The target is 2-keto-4-pentenoate hydratase from Cohaesibacter.

Target sequence: MSAYVRTVITPLETVTLTAEMMPASLPEAYARVKSVVEKDAGYGAAWKVGGSTPPAQKALGIDEIFFAPMHEKEIVAADKLVPGFKTLSITSEGEIALRISAKAESYLEKGMDAVAAAPLADLFDVWCVSSEMPSGALTNGGDFGVPAIVSDRCGSGCLVLGPEHAYTADTKWNGEVMKTEQNGTVIAEGTTSDLVGPADEVARDFIVVAVKYGFRPKAGQWISTGGIIPCKPLEENADIKIYYDGKVELAFKTGYDAA

Starting minibinder: MSEREKLVDLIANAALAQVNSMLLMGGGFSREDIKENHKAYLLRLYKSGLIDGELLREIKEEAVEEVGERSEVIKEILDEAFEEVLEEIS

Predicted complex (target, then binder):
């Protein structure tokens, strides 16, 4: 077994990385992921962002966000049973997601400097509350840091997208409280101020970093900007609600088939 | 490798992957969060029919010891998770 990069959707088995499987650097890890994206157009339906909170950056010893593409098969509508996937973990991490607008394409054509300088209202057209449900496969990924994490597509599981809200020049996040409720009990909370910057600025930073490493995000793709609500394990067959500023923005049920 | 040995490896490696995944997702996690994630995984194996209560009881020590070769802290948590699951299904 040589170079490792995760192509499996909803991993059921673990992977222990050997030195031979390890990417030599973060650029090498992204090169492996880019090869996966080039071979399967389903990748990039959404992008997950890691390292977007101050505690995460401190814990990992980094000052730049990292990311992975999610496959269209990993995007789940909230009105469906979520999932069904036989993952190693059932978890929820409440986030804000933004959709790349058609206007963003002219900035992307010009490159990363143009994106970095773009008005945010030209880059995004819709936002929602989202739940990432990470389930990583690596038994030893933390020992090797961010390059190993990126090779595992950052522990991608699935992403649940909530109702769409228009994104405009007036859209702001002002420290709104977000909470995960499981079967009537609040199990985790955070605020929209807990990211390294406002969610729309984190999403622009994602596009800049993605272009830096040779990726090409496109209009219509989602960016889930990282965990505002701390990641917590969920029970099987639980009723989950994610609150945003006192209002339910996601409601879904967890579950595995018994057999 | 025997079916028993495969199950021991499966559970030990899942426990390690769960901890690494939670550590790297950018949120704080507690010892209790780790234990609940281990318990949920063991219960899923039991409910899916991959393992019954007798076999789960038989492999506990081997799975806990295999994790212990890598982490004494995770060993203790997995041991507690096993005990709580075995009590729950009895």
């Amino acid at each position: 077994m040589s170079a490792y990069v995760r192509t499996v959707i909803t991993p059921l088995e673990t992977v222990t990385l050997t030195a031979e499987m390890m990417p030599a650097s973060l650029p090498e890890a992204y090169a492996r992921v880019k090869s996966v994206v080039e071979k399967d157009a389903g990748y990039g339906a959404a992008w997950k962002v890691g390292g977007s909170t101050p505690p995460a950056q401190k814990a990992l010893g980094i000052d730049e966000i990292f990311f992975a593409p999610m496959h269209e098969k990993e995007i789940v509508a909230a009105d469906k049973l979520v999932p069904g996937f036989k993952t190693l973990s059932i978890t929820s991490e409440g986030e804000i997601a933004l959709r790349i607008s058609a206007k963003a394409e002219s900035y992307l054509e010009k490159g990363m400097d143009a994106v970095a300088a773009a008005p945010l209202a030209d880059l995004f057209d819709v936002w929602c509350v989202s739940s990432e449900m990470p389930s990583g496969a690596l038994t030893n990924g933390g020992d090797f840091g961010v390059p190993a994490i990126v090779s595992d597509r950052c522990g991608s599981g699935c992403l649940v997208l909530g109702p769409e809200h228009a994104y405009t020049a007036d859209t702001k996040w002002n420290g709104e409280v977000m909470k995960t409720e499981q079967n009537g009990t609040v199990i985790a909370e955070g605020t929209t101020s807990d990211l390294v910057g406002p969610a729309d600025e984190v999403a622009r930073d994602f596009i800049v970093v993605a272009v830096k490493y040779g990726f090409r995000p496109k209009a219509g793709q989602w960016i889930s900007t990282g965990g505002i609500i701390p990641c917590k394990p969920l029970e099987e067959n639980a009723d989950i609600k994610i609150y945003y500023d006192g209002k339910v923005e996601l409601a879904f049920k967890t579950g595995y088939d018994a057999a | 490798m025997s079916e028993r040995e495969k199950l021991v490896d499966l559970i030990a490696n899942a426990a390690l992957a769960q901890v690494n995944s939670m550590l790297l997702m950018g949120g704080g996690f507690s010892r209790e969060d780790i234990k609940e994630n281990h318990k949920a995984y063991l219960l899923r194996l039991y409910k899916s029919g991959l393992i019954d209560g007798e076999l789960l009881r038989e492999i506990k020590e081997e799975a806990v010891e295999e994790v212990g070769e890598r982490s004494e802290v995770i060993k203790e948590i997995l041991d507690e998770a096993f005990e709580e699951v075995l009590e729950e299904i009895s």

All structures and effects here were computed rather than measured, so real binding may differ.

Step 1 combined N20K and R70M in the binder. N20, in helix 1, hydrogen-bonded to the backbone of target loop residues L138 and T139, while R70, in helix 3, only grazed the target's T16 and T139. The pair was predicted to weaken binding severely, and the variant could not be placed reliably on the target. Lysine probably cannot reproduce the backbone bonding of a short amide, though either mutation could have been responsible. The starting design remained the template, meaning the best design so far.

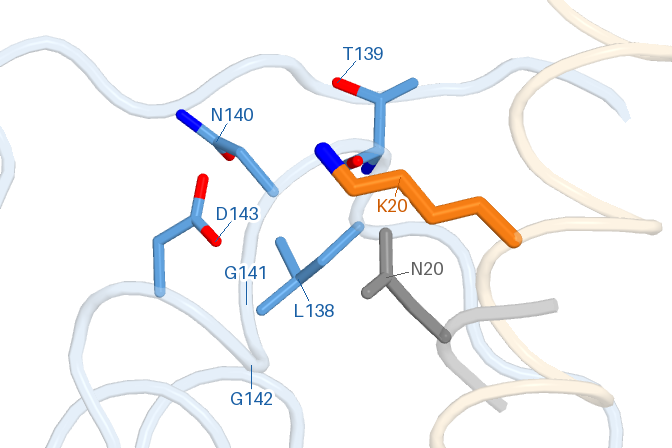
N20K, with the variant laid onto the earlier design's pose, near target residues L138 to D143 (old side chain gray, new one orange, target blue). Throughout, dashed lines are the polar contacts of just the one model drawn; only those that persist from model to model count as bonds in the text.

Step 2 was D33P in helix 2, where the aspartate lay against the target's K232 and P233 and formed a salt bridge with K232. Computed binding went down sharply. Proline kept only a faint contact with K232. Losing the charge pair probably mattered, and proline may also have distorted the helix.

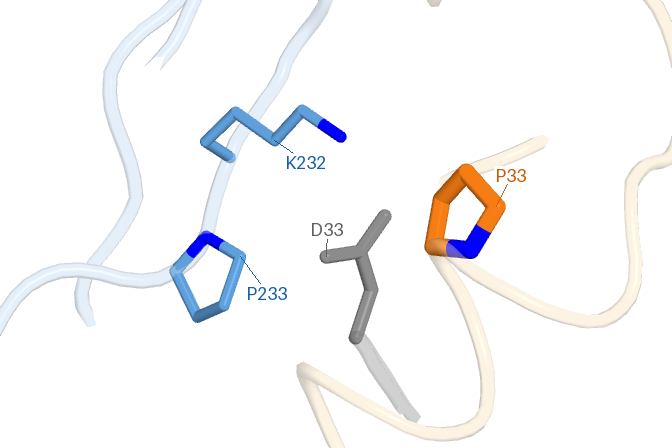
D33P with target residues K232 and P233.

A14P, in step 3, replaced a helix 1 alanine that just brushed the target's T14 and L88. It came out behind in the prediction. Proline packed on T14 and the binder's Y41 picked up target T87, but binder Q18 lost its hydrogen bond to the L88 backbone and binder R44 lost its contact with target I90. A proline in mid-helix plausibly shifted the neighboring side chains.

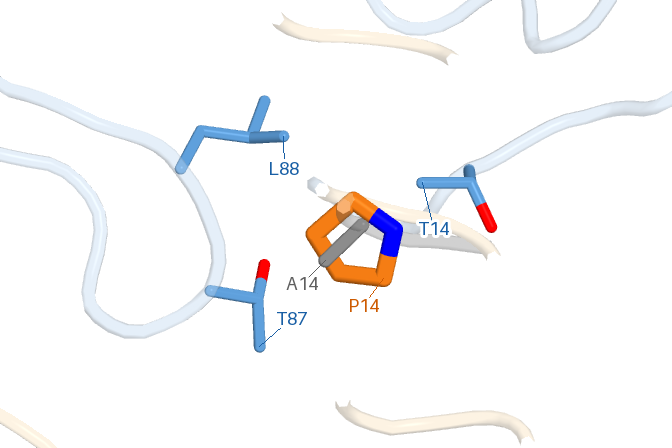
A14P with target residues T14, T87 and L88.

Step 4 paired Q18S with M25V in helix 1. Q18 made that bond to the target's L88 backbone, and M25 rested on target P134 and C231. The variant underperformed badly in silico. Valine kept both partners, whereas serine lost the bond and hardly reached target S89. New contacts from binder A17 to target T14 and from binder R44 to the target's F85 backbone did not compensate. Serine may be too short, but the two mutations were not separated.

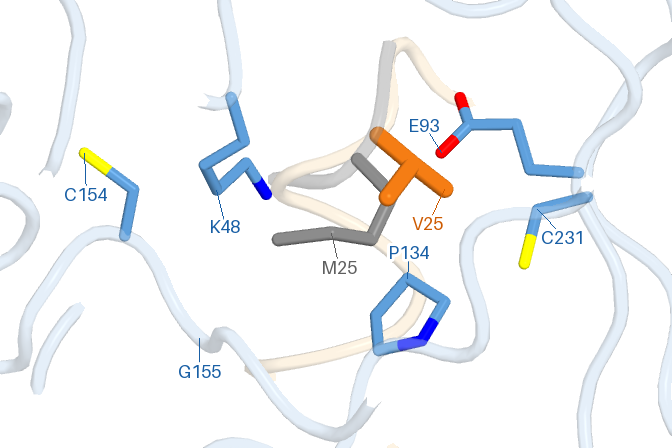
M25V with target residues including E93, P134 and C231.

Step 5 introduced S48P and R70P. S48, in helix 2, had no consistent target contact, and R70 had only its light touch on target T16 and T139. This was predicted to be strongly deleterious, with no dependable binding pose. Since neither residue contributed much directly, damage to the helices is the likelier cause: proline lacks the backbone NH needed for helical hydrogen bonding.

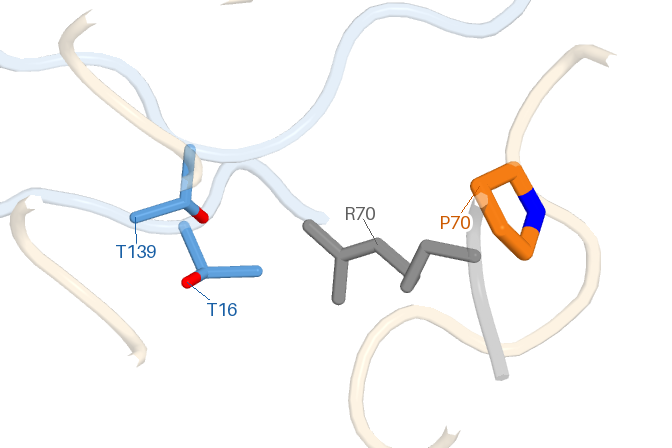
R70P with target residues T16 and T139.

In step 6, L16I changed a helix 1 leucine that packed against target T139. It came out far behind in the prediction. Isoleucine still touched T139, and the binder's R44 and S48 even gained packing on target F85 and Y256, respectively, so the contacts do not explain the drop.

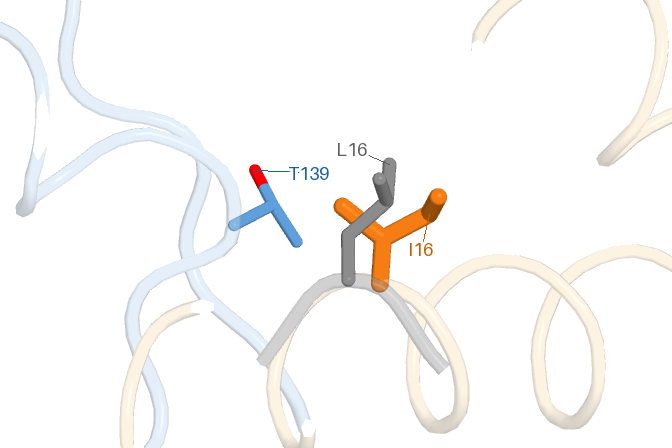
L16I with target residue T139.

Step 7 tried L16T on the same leucine, again beside target T139. Computed binding fell steeply, although threonine also kept that contact. Both replacements branch at the beta carbon, which suits helices less well than leucine does, so shape may matter more here than hydrophobicity.

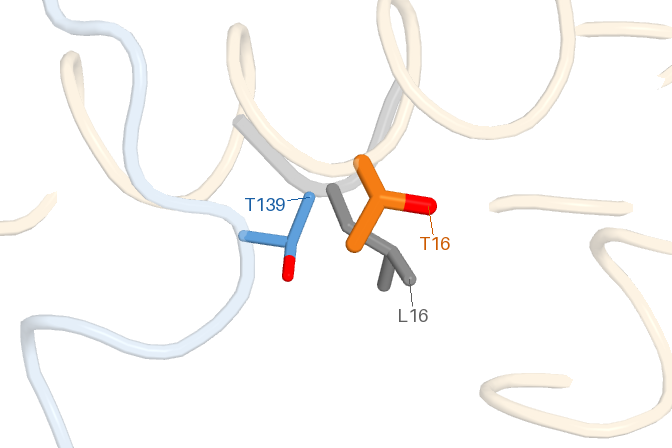
L16T with target residue T139.

Step 8 was A17M, at a helix 1 alanine nestled against the target's A137 and T139. It was predicted to weaken binding greatly, and no convincing complex emerged. The helix probably runs too close to this loop to admit a long side chain.

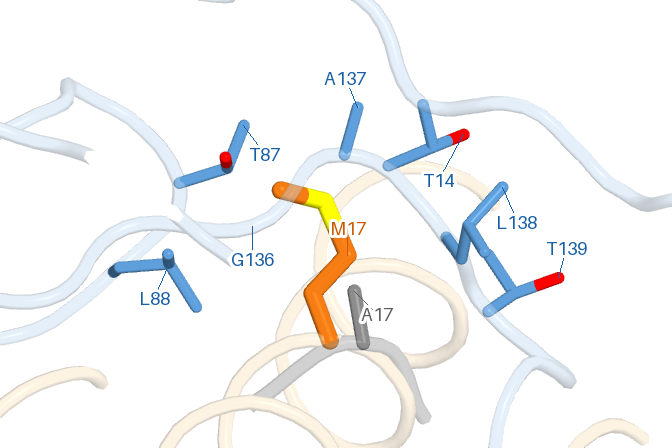
A17M with target residues including T14, L88 and G136 to T139.

A17R, in step 9, put a charged residue in place of the same alanine against target A137 and T139. It too underperformed by a wide margin in silico and gave no reliable pose. With hydrophobic and charged replacements faring alike, lack of room is the simplest inference.

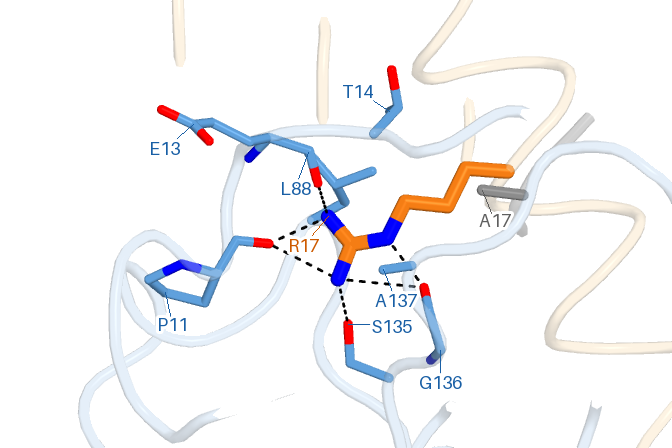
A17R with target residues including T14, L88 and S135 to A137.

Step 10 made E36L in helix 2, where the glutamate had only marginal contact with target P233. The mutation was predicted to be beneficial. Leucine packed on P233, and the binder's N37 added packing against target S89. A nonpolar side chain likely suits the proline ring better than a carboxylate does. This variant became the template.

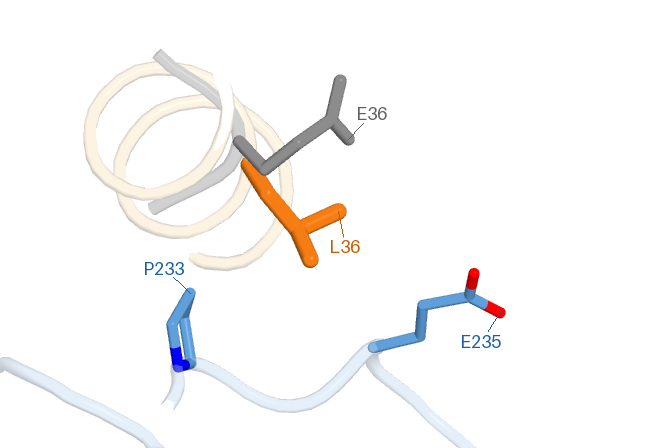
E36L with target residues P233 and E235.

Step 11 tested R70K, at the arginine that skimmed target T16 and T139. Computed binding was essentially unchanged. Lysine made no persistent target contact, which suggests that arginine's light touch added little. The template kept R70.

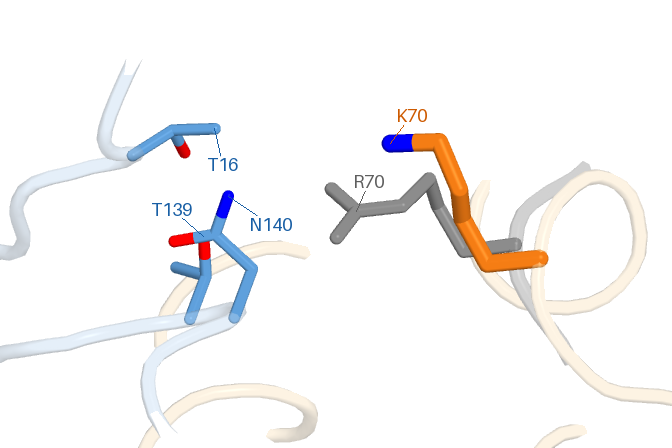
R70K with target residues T16, T139 and N140.

N13L, in step 12, replaced a helix 1 asparagine lying against target T14 and T139. It was predicted to be deleterious. Leucine touched the same threonines, so the contacts offer no clear explanation, though a polar amide may be more comfortable beside their hydroxyls.

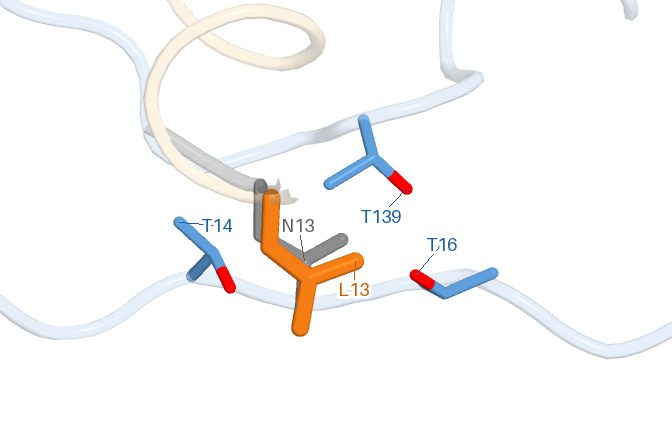
N13L with target residues T14, T16 and T139.

Step 13 combined Q18M and S21I. These helix 1 residues hydrogen-bonded to the target backbone, Q18 at L88 and S21 at G136. The pair came out behind the template in the prediction. Methionine packed on L88 and isoleucine on target P134 and S135, but both bonds were gone. Nonpolar contact apparently could not make up for leaving backbone groups without partners, although each mutation's share is unknown.

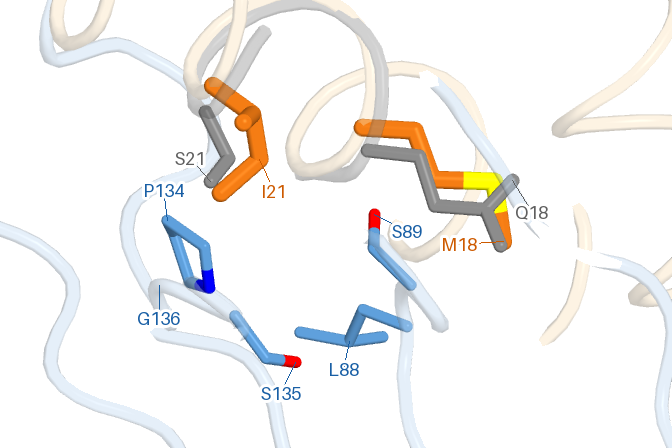
S21I and Q18M with target residues L88, S89 and P134 to G136.

Step 14 was K47R in helix 2, where the lysine formed a salt bridge with target E236. It was predicted to be neutral. Arginine made the same bridge, so either positive side chain seems adequate, and K47 stayed.

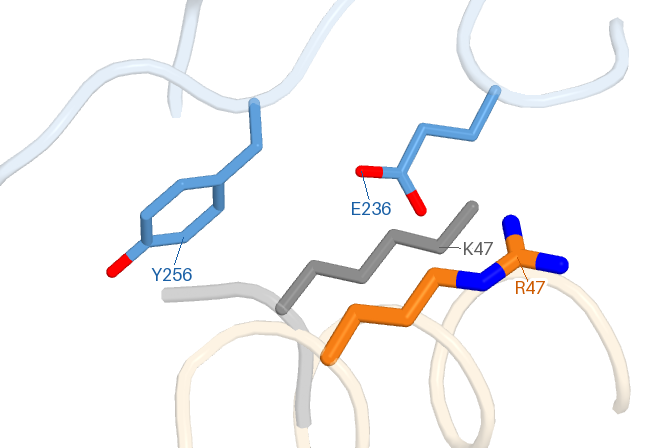
K47R with target residues E236 and Y256.

Step 15 brought in A40Y and Y41F in helix 2. A40 scarcely reached target L234 and E236, while Y41 packed on target L88. This variant outperformed the template in silico. Y40 lay along the target's P233, L234 and E235, and F41 touched target L12 as well as L88. Elsewhere, binder L10, A17 and M25 gained packing on target L12, A137 and E93, respectively, while binder N20, F29 and L36 lost theirs on L138, C231 and P233. The tyrosine probably covered surface that alanine could not, and phenylalanine may suit the leucine patch better without a hydroxyl, but neither was tested alone. Both were carried forward.

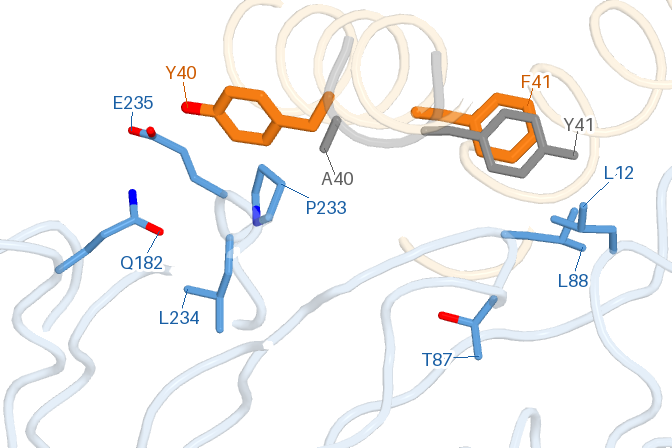
A40Y and Y41F with target residues including L12, L88 and P233 to E235.

The best design overall carried E36L, A40Y and Y41F. It came out far ahead of the start in the prediction, with a confidently modelled interface.

Final sequence: MSEREKLVDLIANAALAQVNSMLLMGGGFSREDIKLNHKYFLLRLYKSGLIDGELLREIKEEAVEEVGERSEVIKEILDEAFEEVLEEIS

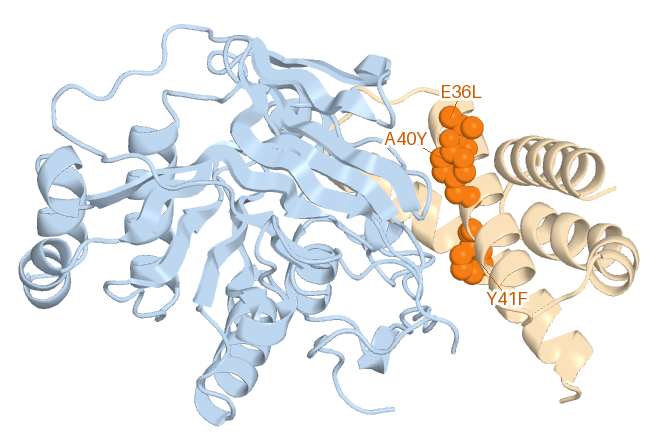
The whole final complex, with the target pale blue, the binder pale orange and the side chains that differ from the start as orange spheres.

For this target, the predictions favor a first helix that meets the loop backbones with polar side chains: binder Q18 bonding to target L88, N20 to L138 and G142, and S21 to G136. Around these, they favor asparagine at binder position 13, leucine at 16 and a small alanine at 17. The binder's L24 and M25 supply nonpolar packing, on target I149 and on P134 and C231, respectively.

On helix 2, the predictions favor complementary charges, with binder D33 facing target K232 and lysine or arginine at 47 facing E236. Binder N37 bonds to target S89 and R44 to the T87 and L88 backbone, though neither was mutated. The gains came from leucine at 36 and from the aromatic pair at 40 and 41, which covers target P233 to E235, L12 and L88. The changes to avoid, by these predictions, are prolines in the helices, beta-branching at 16, bulk at 17, and giving up hydrogen bonds to the target backbone for nonpolar contact.